Mutating an antibody Fv against a DUF6471 domain-containing protein

The target is a DUF6471 domain-containing protein from Sphingomonadaceae: MADTEWEAKVKGLLKAELKRRNVSYAQLVEKLAAVGVVDSEPNIRNKLSRGKFTAVFLIQCLEAIGASSLRLSDG

The starting Fv, with its heavy chain (HC) and light chain (LC) each numbered sequentially: VH: QITLKESGPTLVKPTQTLTLTCTFSGFSLSTTRSNVSWIRQPPGKALEWLASIFGEDKQLNNPSLKSRLTVTKDTSKNQVVLTMTNMDPVDTATYYCARVLPRRFGGPAFDVWGQGTLVTVSS VL: DIQMTQSPSSLSTSVGDRVTITCRASQGIFNFLAWYQQKPGKAPKLLIYAVDSLESGVASRFSGSGSGTDFTFTISSLQPEDVATYFCQQNFFFPWTFGQGTKLEIK

The two are predicted to dock like this:
Amino acid sequence: MADTEWEAKVKGLLKAELKRRNVSYAQLVEKLAAVGVVDSEPNIRNKLSRGKFTAVFLIQCLEAIGASSLRLSDG
Amino acid sequence: QITLKESGPTLVKPTQTLTLTCTFSGFSLSTTRSNVSWIRQPPGKALEWLASIFGEDKQLNNPSLKSRLTVTKDTSKNQVVLTMTNMDPVDTATYYCARVLPRRFGGPAFDVWGQGTLVTVSS
Amino acid sequence: DIQMTQSPSSLSTSVGDRVTITCRASQGIFNFLAWYQQKPGKAPKLLIYAVDSLESGVASRFSGSGSGTDFTFTISSLQPEDVATYFCQQNFFFPWTFGQGTKLEIK
């Protein structure tokens, strides 16, 4: 039970940062490629649907979209 | 010291295919993190990004030209090759290759450029 | 595609003057903005990345500022060797795009 709550929180945080920057999953693939990370739109969609991505993937996404901080508190 | 140099024909006829080679000195393309772009500049006009190859084989092309462009790496020769089909006089430009280094939180930048090669497309 | 518009198109001024060039993006690009210098007959040279970060080996008289859609490139005191065309470039979304350039000359 606690794991599904944590997974929902982490995917919500990443989805919110993508939305703030108007970055689609297709664009995220391109931005990740530019920082040396190869992924696909289906894989990204799956990761963000499940919230089961690594902390490394989260950091790679944040760097690719220019997010220098991540606010953990509920909004 | 890292250098890039473009080579290929300087004159092509309309409808021909252009093949340009970017040769690297001072580092090895066998690393999967070497990112390279092709950029062109028509005489007296703005620079236009054409295509990039990231990592081993991830190619992104300018959508306005995407079906005409192919970029490949030949790590055994330390080269990146641009192929551009169906050349037209409007494609006359100086063609550059450039290394792309990702910058944290500010996107990639073209930090090393080749000297450029002028390609003229005319009958 | 994100259009980058520079102003002015050309500028003629004196050694020692402060030079300001502006660049406007057609939509927000956050800090994904670089500035290049291109001298006649030469390849572009990276001066500034991430809006305001100076590339290694670049003179401190060059600086950048701005955010969102509006960006400024400044030469604090123009030197003779600064005669060149200057370009901004966005790298937030593909296709990456360049400004049309600002040609800088000395009177």
């Amino acid at each position: 039970m606690a794991d599904t709550e944590w997974e929902a929180k982490v995917k919500g945080l990443l989805k919110a940062e993508l939305k703030r920057r108007n970055v689609s999953y297709a664009q995220l693939v391109e931005k990740l490629a530019a920082v040396g990370v190869v992924d696909s739109e289906p894989n990204i969609r799956n990761k963000l649907s499940r919230g089961k991505f690594t902390a490394v993937f989260l950091i790679q996404c944040l760097e690719a979209i220019g997010a220098s901080s991540l606010r953990l508190s509920d909004g | 010291q890292i250098t890039l140099k473009e080579s290929g024909p300087t004159l092509v006829k309309p409808t021909q295919t252009l093949t340009l080679t970017c040769t690297f000195s001072g580092f090895s393309l066998s690393t999967t993190r070497s990112n390279v772009s092709w950029i062109r500049q028509p005489p007296g006009k703005a620079l236009e990004w054409l295509a990039s190859i990231f990592g081993e084989d991830k190619q992104l092309n300018n959508p306005s030209l995407k079906s005409r462009l192919t970029v490949t790496k030949d790590t055994s020769k330390n080269q990146v090759v641009l192929t551009m089909t169906n050349m037209d006089p409007v494609d006359t430009a100086t063609y550059y290759c450039a290394r792309v280094l990702p910058r944290r939180f500010g996107g990639p930048a073209f930090d090393v450029w080749g000297q450029g090669t002028l390609v003229t497309v005319s009958s | 595609d994100i259009q980058m518009t520079q102003s002015p198109s050309s500028l003629s001024t004196s050694v020692g003057d402060r030079v300001t060039i502006t660049c406007r993006a057609s939509q927000g690009i956050f800090n994904f903005l670089a500035w290049y210098q291109q001298k006649p007959g030469k390849a572009p040279k990276l001066l500034i990345y991430a809006v305001d970060s100076l590339e290694s080996g670049v003179a401190s008289r060059f600086s950048g500022s701005g955010s969102g859609t509006d960006f400024t490139f400044t030469i604090s005191s123009l030197q003779p060797e600064d005669v060149a065309t200057y370009f901004c470039q966005q790298n937030f979304f593909f296709p990456w795009t360049f400004g049309q350039g600002t040609k800088l000359e000395i009177k």

All structures and binding outcomes described here are computed predictions, not measurements.

1. Following HC F54M, LC F32S and LC F93N, predicted binding falls sharply, and the starting design stays. In that design, HC F54 lies against target A33 and A34, LC F32 against target I65 and G66, and LC F93 against target V23 and Q27. The candidate has no reliable bound pose, so there are no new contacts to read. Giving up three rings, two of them for small polar groups, probably costs too much nonpolar packing, though no single mutation can be blamed.

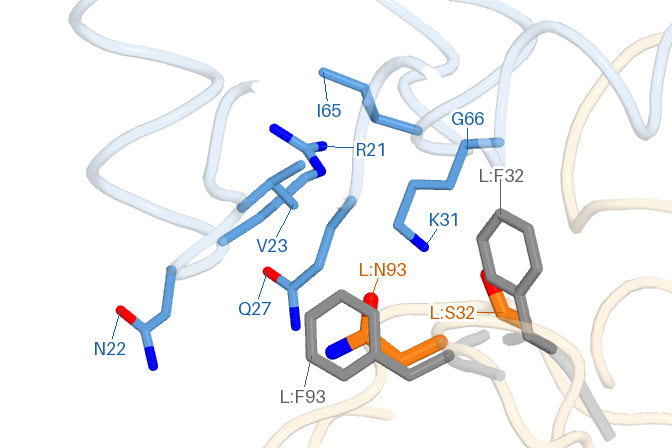
LC F93N and F32S near target V23, Q27, I65 and G66, with old side chains in gray, new ones in orange and target residues in blue. The close-ups each come from a single predicted structure, whose polar contacts are dashed; the description keeps to bonds found in a majority of the models.

2. Against the best design so far, HC F54I with LC F93T is predicted to make a much poorer binder, and both are dropped. Again the Fv cannot be placed with confidence. Isoleucine and threonine branch close to the backbone, and may not reproduce the flat faces that the phenylalanines offer to target A33 and A34 and to target V23 and Q27.

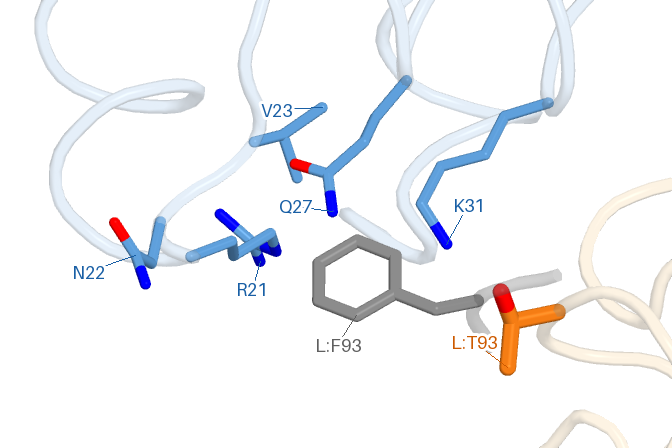
LC F93T beside target V23, Q27 and K31.

3. Introduced into the starting design, HC N35S and HC F54Y are a large setback for predicted binding and are not kept. HC N35 only grazes target A33 and A34, the helical alanines that HC F54 covers. Shortening one side chain and adding a hydroxyl to the other looks mild, yet no dependable pose emerges, so the contacts cannot explain the loss.

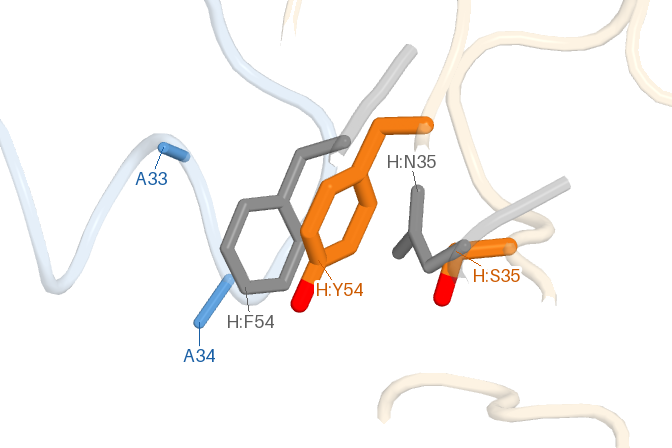
HC F54Y and N35S at target A33 and A34.

4. Carrying HC P102Y, LC F92I and LC F94Y, the Fv is expected to bind far worse than the starting design, which remains in place. The original residues rest on target V35, K31 and E30, respectively, and the backbone of LC F92 also hydrogen-bonds to target K31. The new pose is uncertain. Reshaping three contacts along one helix, while removing a proline that restrains CDR-H3, may be more than the fit can absorb.

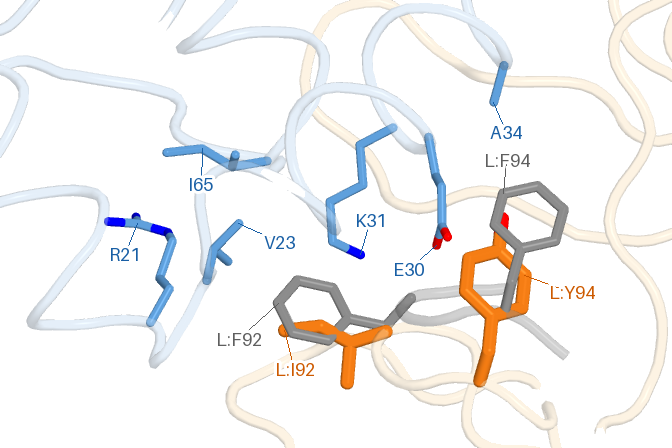
LC F92I and F94Y among target V23, E30, K31 and A34.

5. In the mutant with HC F105G and LC F92Y, predicted binding is about the same, so neither is adopted. HC F105 spreads over target E63, G66, A67 and S68, whereas glycine merely brushes E63. LC Y92 keeps both the packing and the backbone hydrogen bond with target K31. Despite its many neighbours, the HC ring seems to contribute little, unless the tyrosine is offsetting its loss.

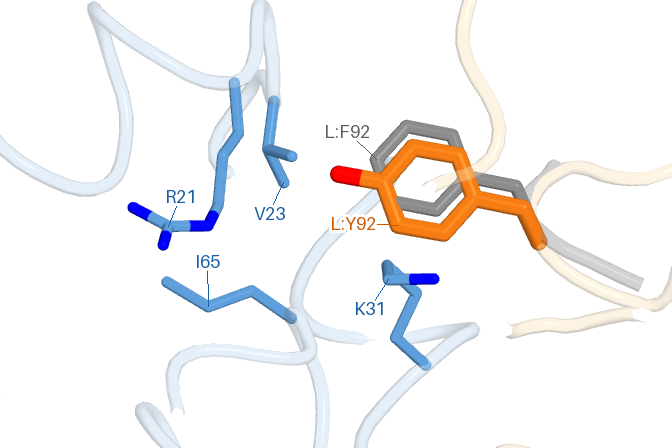
LC F92Y with target R21, V23, K31 and I65.

6. Binding after HC F54Y and LC F32R is predicted to be weaker, and the starting design stands. HC Y54 still covers target A33 and A34, but LC R32 only skims target E63 through G66, where the phenylalanine sits snugly on I65 and G66. Elsewhere, LC F92 and F94 gain contacts, while HC P102, HC F105 and LC F93 lose target V35, E63 and V23, respectively. A flexible, charged side chain on a nonpolar patch is the likelier problem, though it is not tested alone.

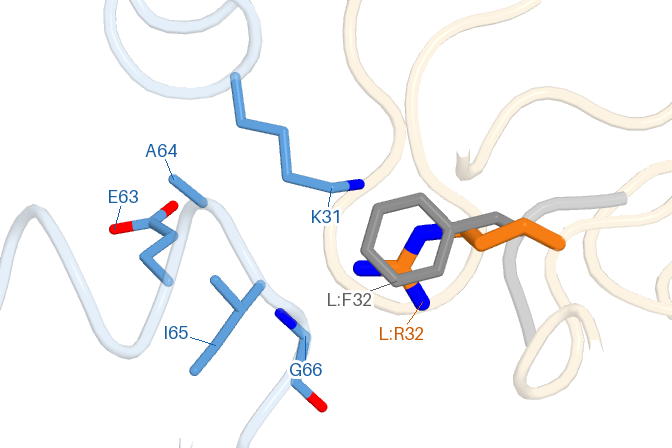
LC F32R facing target K31 and E63 through G66.

7. Following HC P108T and LC F93L, predicted binding is enhanced, and this candidate becomes the best design so far. HC position 108 makes only glancing contact with target A34 either way. LC L93 keeps target Q27 but lets go of V23, and LC F32 now reaches target K31. The smaller leucine may let neighbouring residues settle, or losing the proline may relax CDR-H3; the two effects cannot be separated.

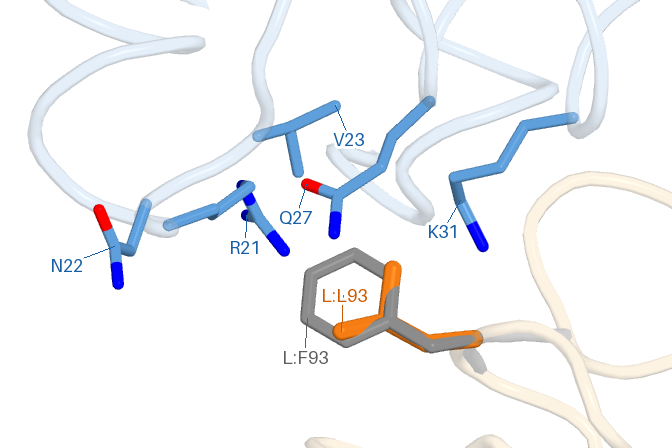
LC F93L next to target V23, Q27 and K31.

8. Against the best design so far, HC T108P, LC F30H and LC L93F are predicted to give a poorer binder, and none is retained. Two of these undo the previous step, and LC F32 loses target K31 again, although LC F92 picks up target I65. The mutated positions keep their partners, with LC H30 lying on target R21 as phenylalanine does. This supports the threonine and leucine as a pair, but the histidine may share the blame.

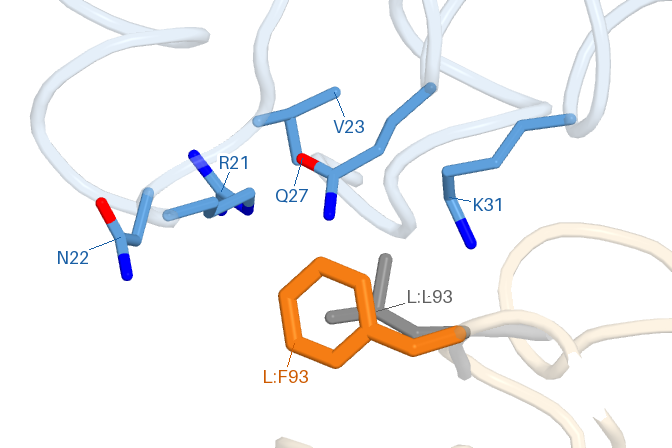
LC L93F next to target V23, Q27 and K31.

9. Introduced together, HC T32S, E56G and F105L improve predicted binding, and all three are carried forward. HC position 32 has no lasting target contact before or after. HC G56 lightly touches target V38, where the glutamate had no steady partner. HC L105 keeps target E63 and S68 and exchanges A67 for G66. Meanwhile, HC R33 gains a hydrogen bond to the backbone of target V35, and HC P102 adds packing against target A34. The benefit may come from the HC loops seating better around the end of that helix.

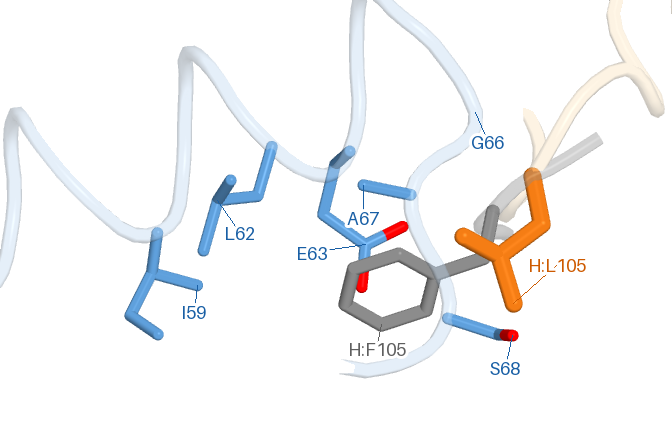
HC F105L against target E63, G66, A67 and S68.

10. Carrying HC L60N, LC F30Y and LC N91Q, the Fv is modelled as binding far worse than candidate 9, and is set aside. Beforehand, HC L60 leans on target E30, LC F30 lies on target R21, and LC N91 just reaches target K31. No trustworthy pose remains. Asparagine may be a poor substitute for leucine against the glutamate's aliphatic stem, or the longer glutamine may crowd CDR-L3.

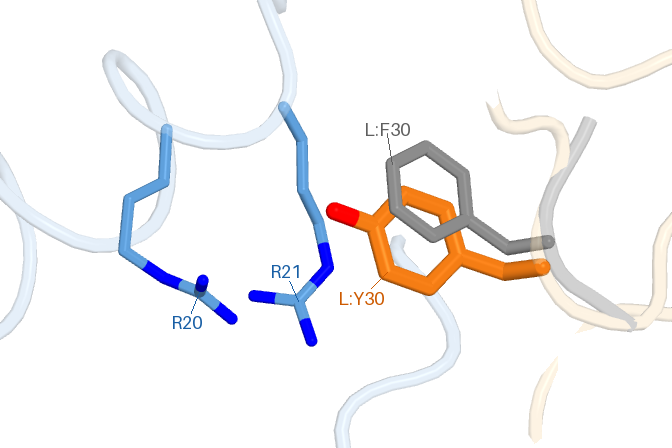
LC F30Y beside target R20 and R21.

11. With HC R104G and LC F30Y, predicted binding is roughly preserved, and candidate 9 remains the best design so far. The glycine gives up a salt bridge to target E63, while LC Y30 still lies on target R21. Hydrogen bonds appear from the HC L105 backbone to that of target E63, and from HC T108 to the backbone of target A34. These may offset the missing salt bridge and some packing lost by HC P102 and LC F92. Tyrosine looks tolerable here, which points to the other two mutations in candidate 10.

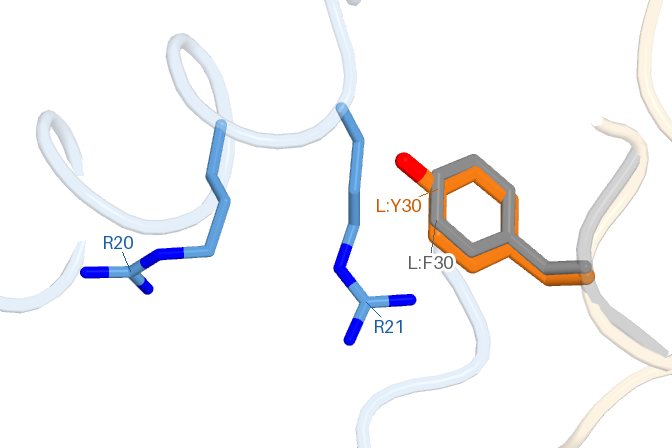
LC F30Y with target R20 and R21.

12. Binding after HC N35Y and LC F30N is computed to be reduced, and the pair is discarded. HC Y35 turns a marginal contact into packing against target A34 and a hydrogen bond to its backbone, but HC P102 and LC W96 both lose that alanine. LC N30 only grazes target R21 and I65, where the ring lay firmly on R21. The tyrosine may simply displace its neighbours, while the asparagine lacks the aromatic face that suits an arginine.

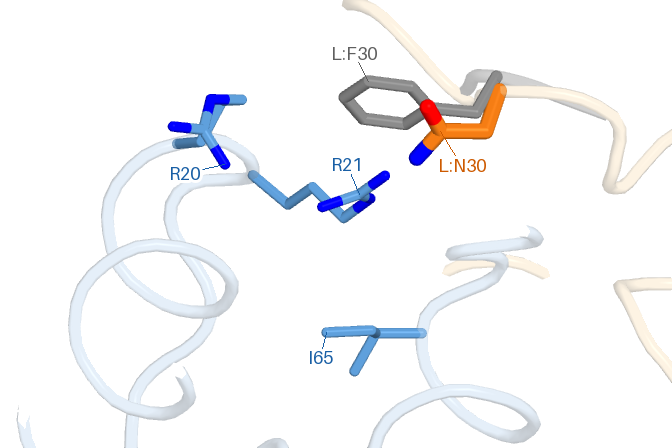
LC F30N near target R20, R21 and I65.

13. Following HC R33W and LC F94Y, predicted binding drops steeply, so candidate 9 stays. There, HC R33 hydrogen-bonds to the backbone of target V35, and LC F94 covers target E30 and A34. The mutant finds no convincing pose. A rigid tryptophan is unlikely to reproduce the arginine's bond, but LC F94Y is also suspect, since candidate 4 carries it and likewise cannot be placed.

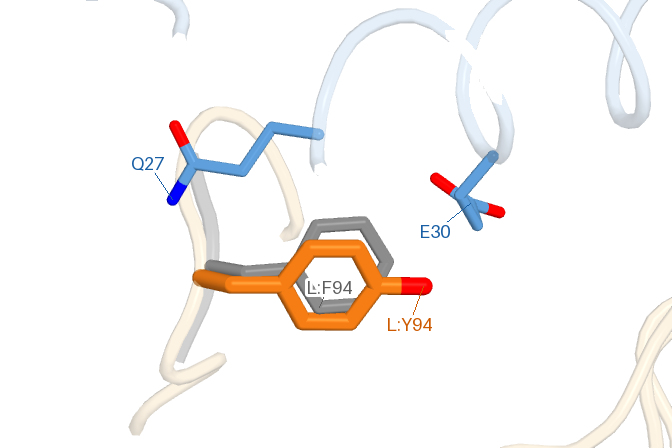
LC F94Y near target Q27 and E30, with the old binder laid onto the new pose.

14. Against the best design so far, HC P102R with HC R103L is predicted to make a better binder, and both are kept. HC R102 retains the proline's packing on target V35, though not on A34, and hydrogen-bonds to the V35 backbone as HC R33 ceases to. HC L103 brushes target E63, where the arginine had no stable contact. HC G106 gains a main-chain hydrogen bond with the target E63 backbone, and HC K58 meets target A33, while LC F32 loses target K31 and LC W96 loses target A34. Arginine suits the exposed carbonyls at a helix end, and removing the proline may also free CDR-H3 to approach the target backbone, though neither mutation is tested alone.

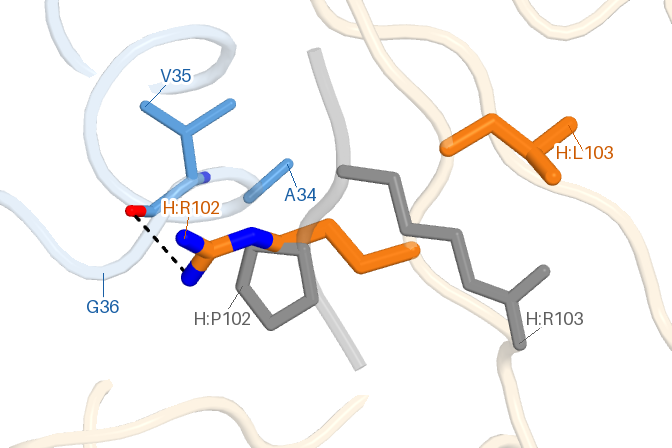
HC P102R and R103L by target A34, V35 and G36.

15. Introduced into candidate 14, HC R102F and HC G106N are a severe setback for predicted binding, and are rejected. Phenylalanine still packs against target V35, but its side chain cannot donate a hydrogen bond. HC N106 loses the glycine's backbone bond with target E63, and the bond from the HC L105 backbone to E63 goes too. HC R104 regains its salt bridge to that glutamate, which apparently does not make up for the lost hydrogen bonds.

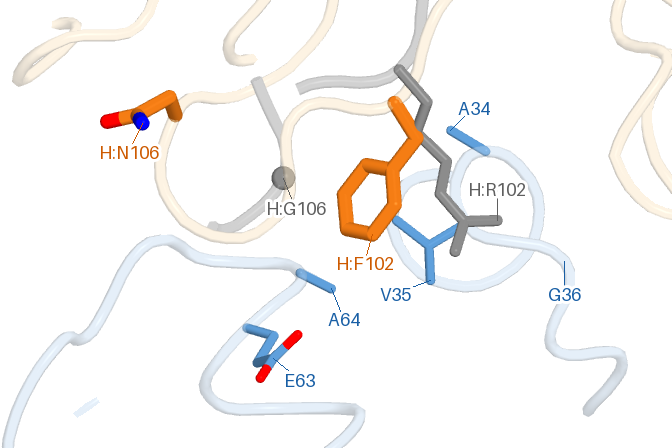
HC R102F and G106N with target A34, V35, G36, E63 and A64.

16. Carrying HC R102A, HC L105F and LC F30H, the Fv is expected to bind much worse than candidate 14, which is retained. Alanine keeps contact with target V35 but not the hydrogen bond. HC F105 lies over target E63, A67 and S68, without the leucine's G66 contact or backbone bond to E63, and LC H30 stays on target R21. Although unchanged, HC G106 also loses its bond with target E63, suggesting that these bonds depend on the shape of the whole loop.

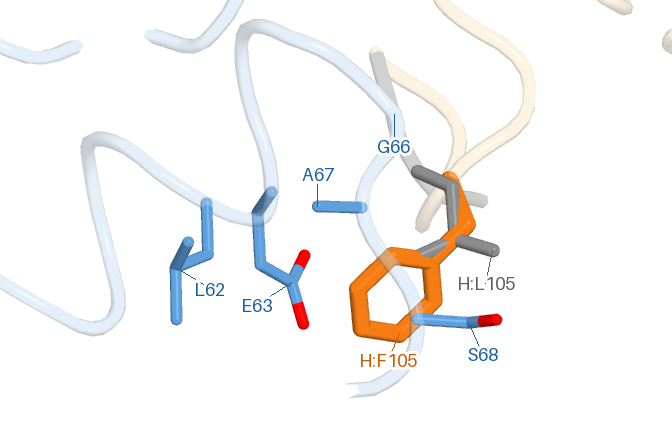
HC L105F against target E63, G66, A67 and S68.

17. In the mutant with HC G106M and LC F92Y, predicted binding is greatly diminished, and neither is kept. Methionine makes no steady contact where glycine bonded to the target E63 backbone, and HC L105 loses both its bond to E63 and its packing on target G66. LC Y92 holds target R21 and K31, gives up V23 and adds a hydrogen bond to the R21 backbone. Since that tyrosine seems tolerated in candidate 5, the methionine is the likelier cause, perhaps because the loop needs glycine's small size or backbone freedom.

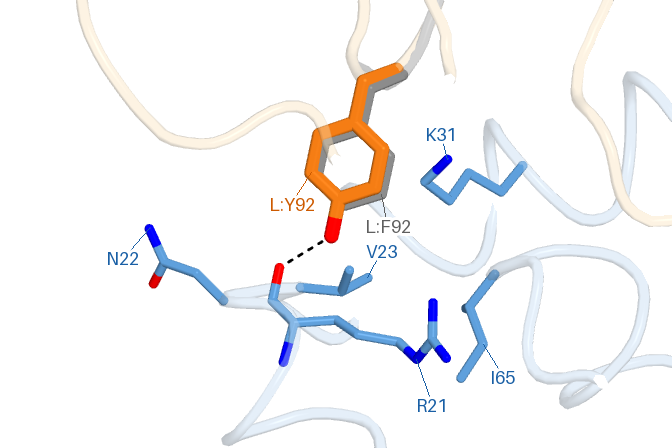
LC F92Y among target R21, N22, V23, K31 and I65.

The best design overall is candidate 14, which has a confidently modelled interface and is predicted to bind far better than the start. It carries HC T32S, E56G, P102R, R103L, F105L and P108T, together with LC F93L.

Its sequence is: VH: QITLKESGPTLVKPTQTLTLTCTFSGFSLSTSRSNVSWIRQPPGKALEWLASIFGGDKQLNNPSLKSRLTVTKDTSKNQVVLTMTNMDPVDTATYYCARVLRLRLGGTAFDVWGQGTLVTVSS VL: DIQMTQSPSSLSTSVGDRVTITCRASQGIFNFLAWYQQKPGKAPKLLIYAVDSLESGVASRFSGSGSGTDFTFTISSLQPEDVATYFCQQNFLFPWTFGQGTKLEIK

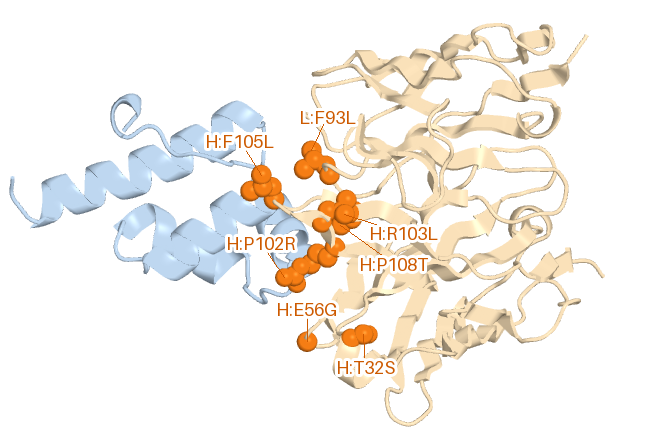
The whole final complex, with the target in pale blue, the binder in pale orange and side chains that differ from the start as orange spheres.

For this target, the predictions favor a CDR-H3 that hydrogen-bonds to backbone near two helix ends. That means arginine at HC 102 for target V35, and leucine at HC 105 followed by glycine at HC 106 to present main chain to target E63. Around these, they favor mostly nonpolar packing: HC F54 on target A33 and A34, HC K58 on target A33, HC L60 on target E30, and aromatic rings at LC 30, 32, 92 and 94 over target R21, G66, K31 and E30, respectively. Leucine at LC 93, against target Q27, is preferred in combination with threonine at HC 108.

The predictions argue against adding a side chain at HC 106, replacing the arginine at HC 102 with a nonpolar residue, or trading the LC rings for small polar or charged groups. Tyrosine appears acceptable at LC 30 and 92, whereas every candidate that alters HC F54 or LC F94 fares worse. All of these preferences are inferred from mutations made in combination.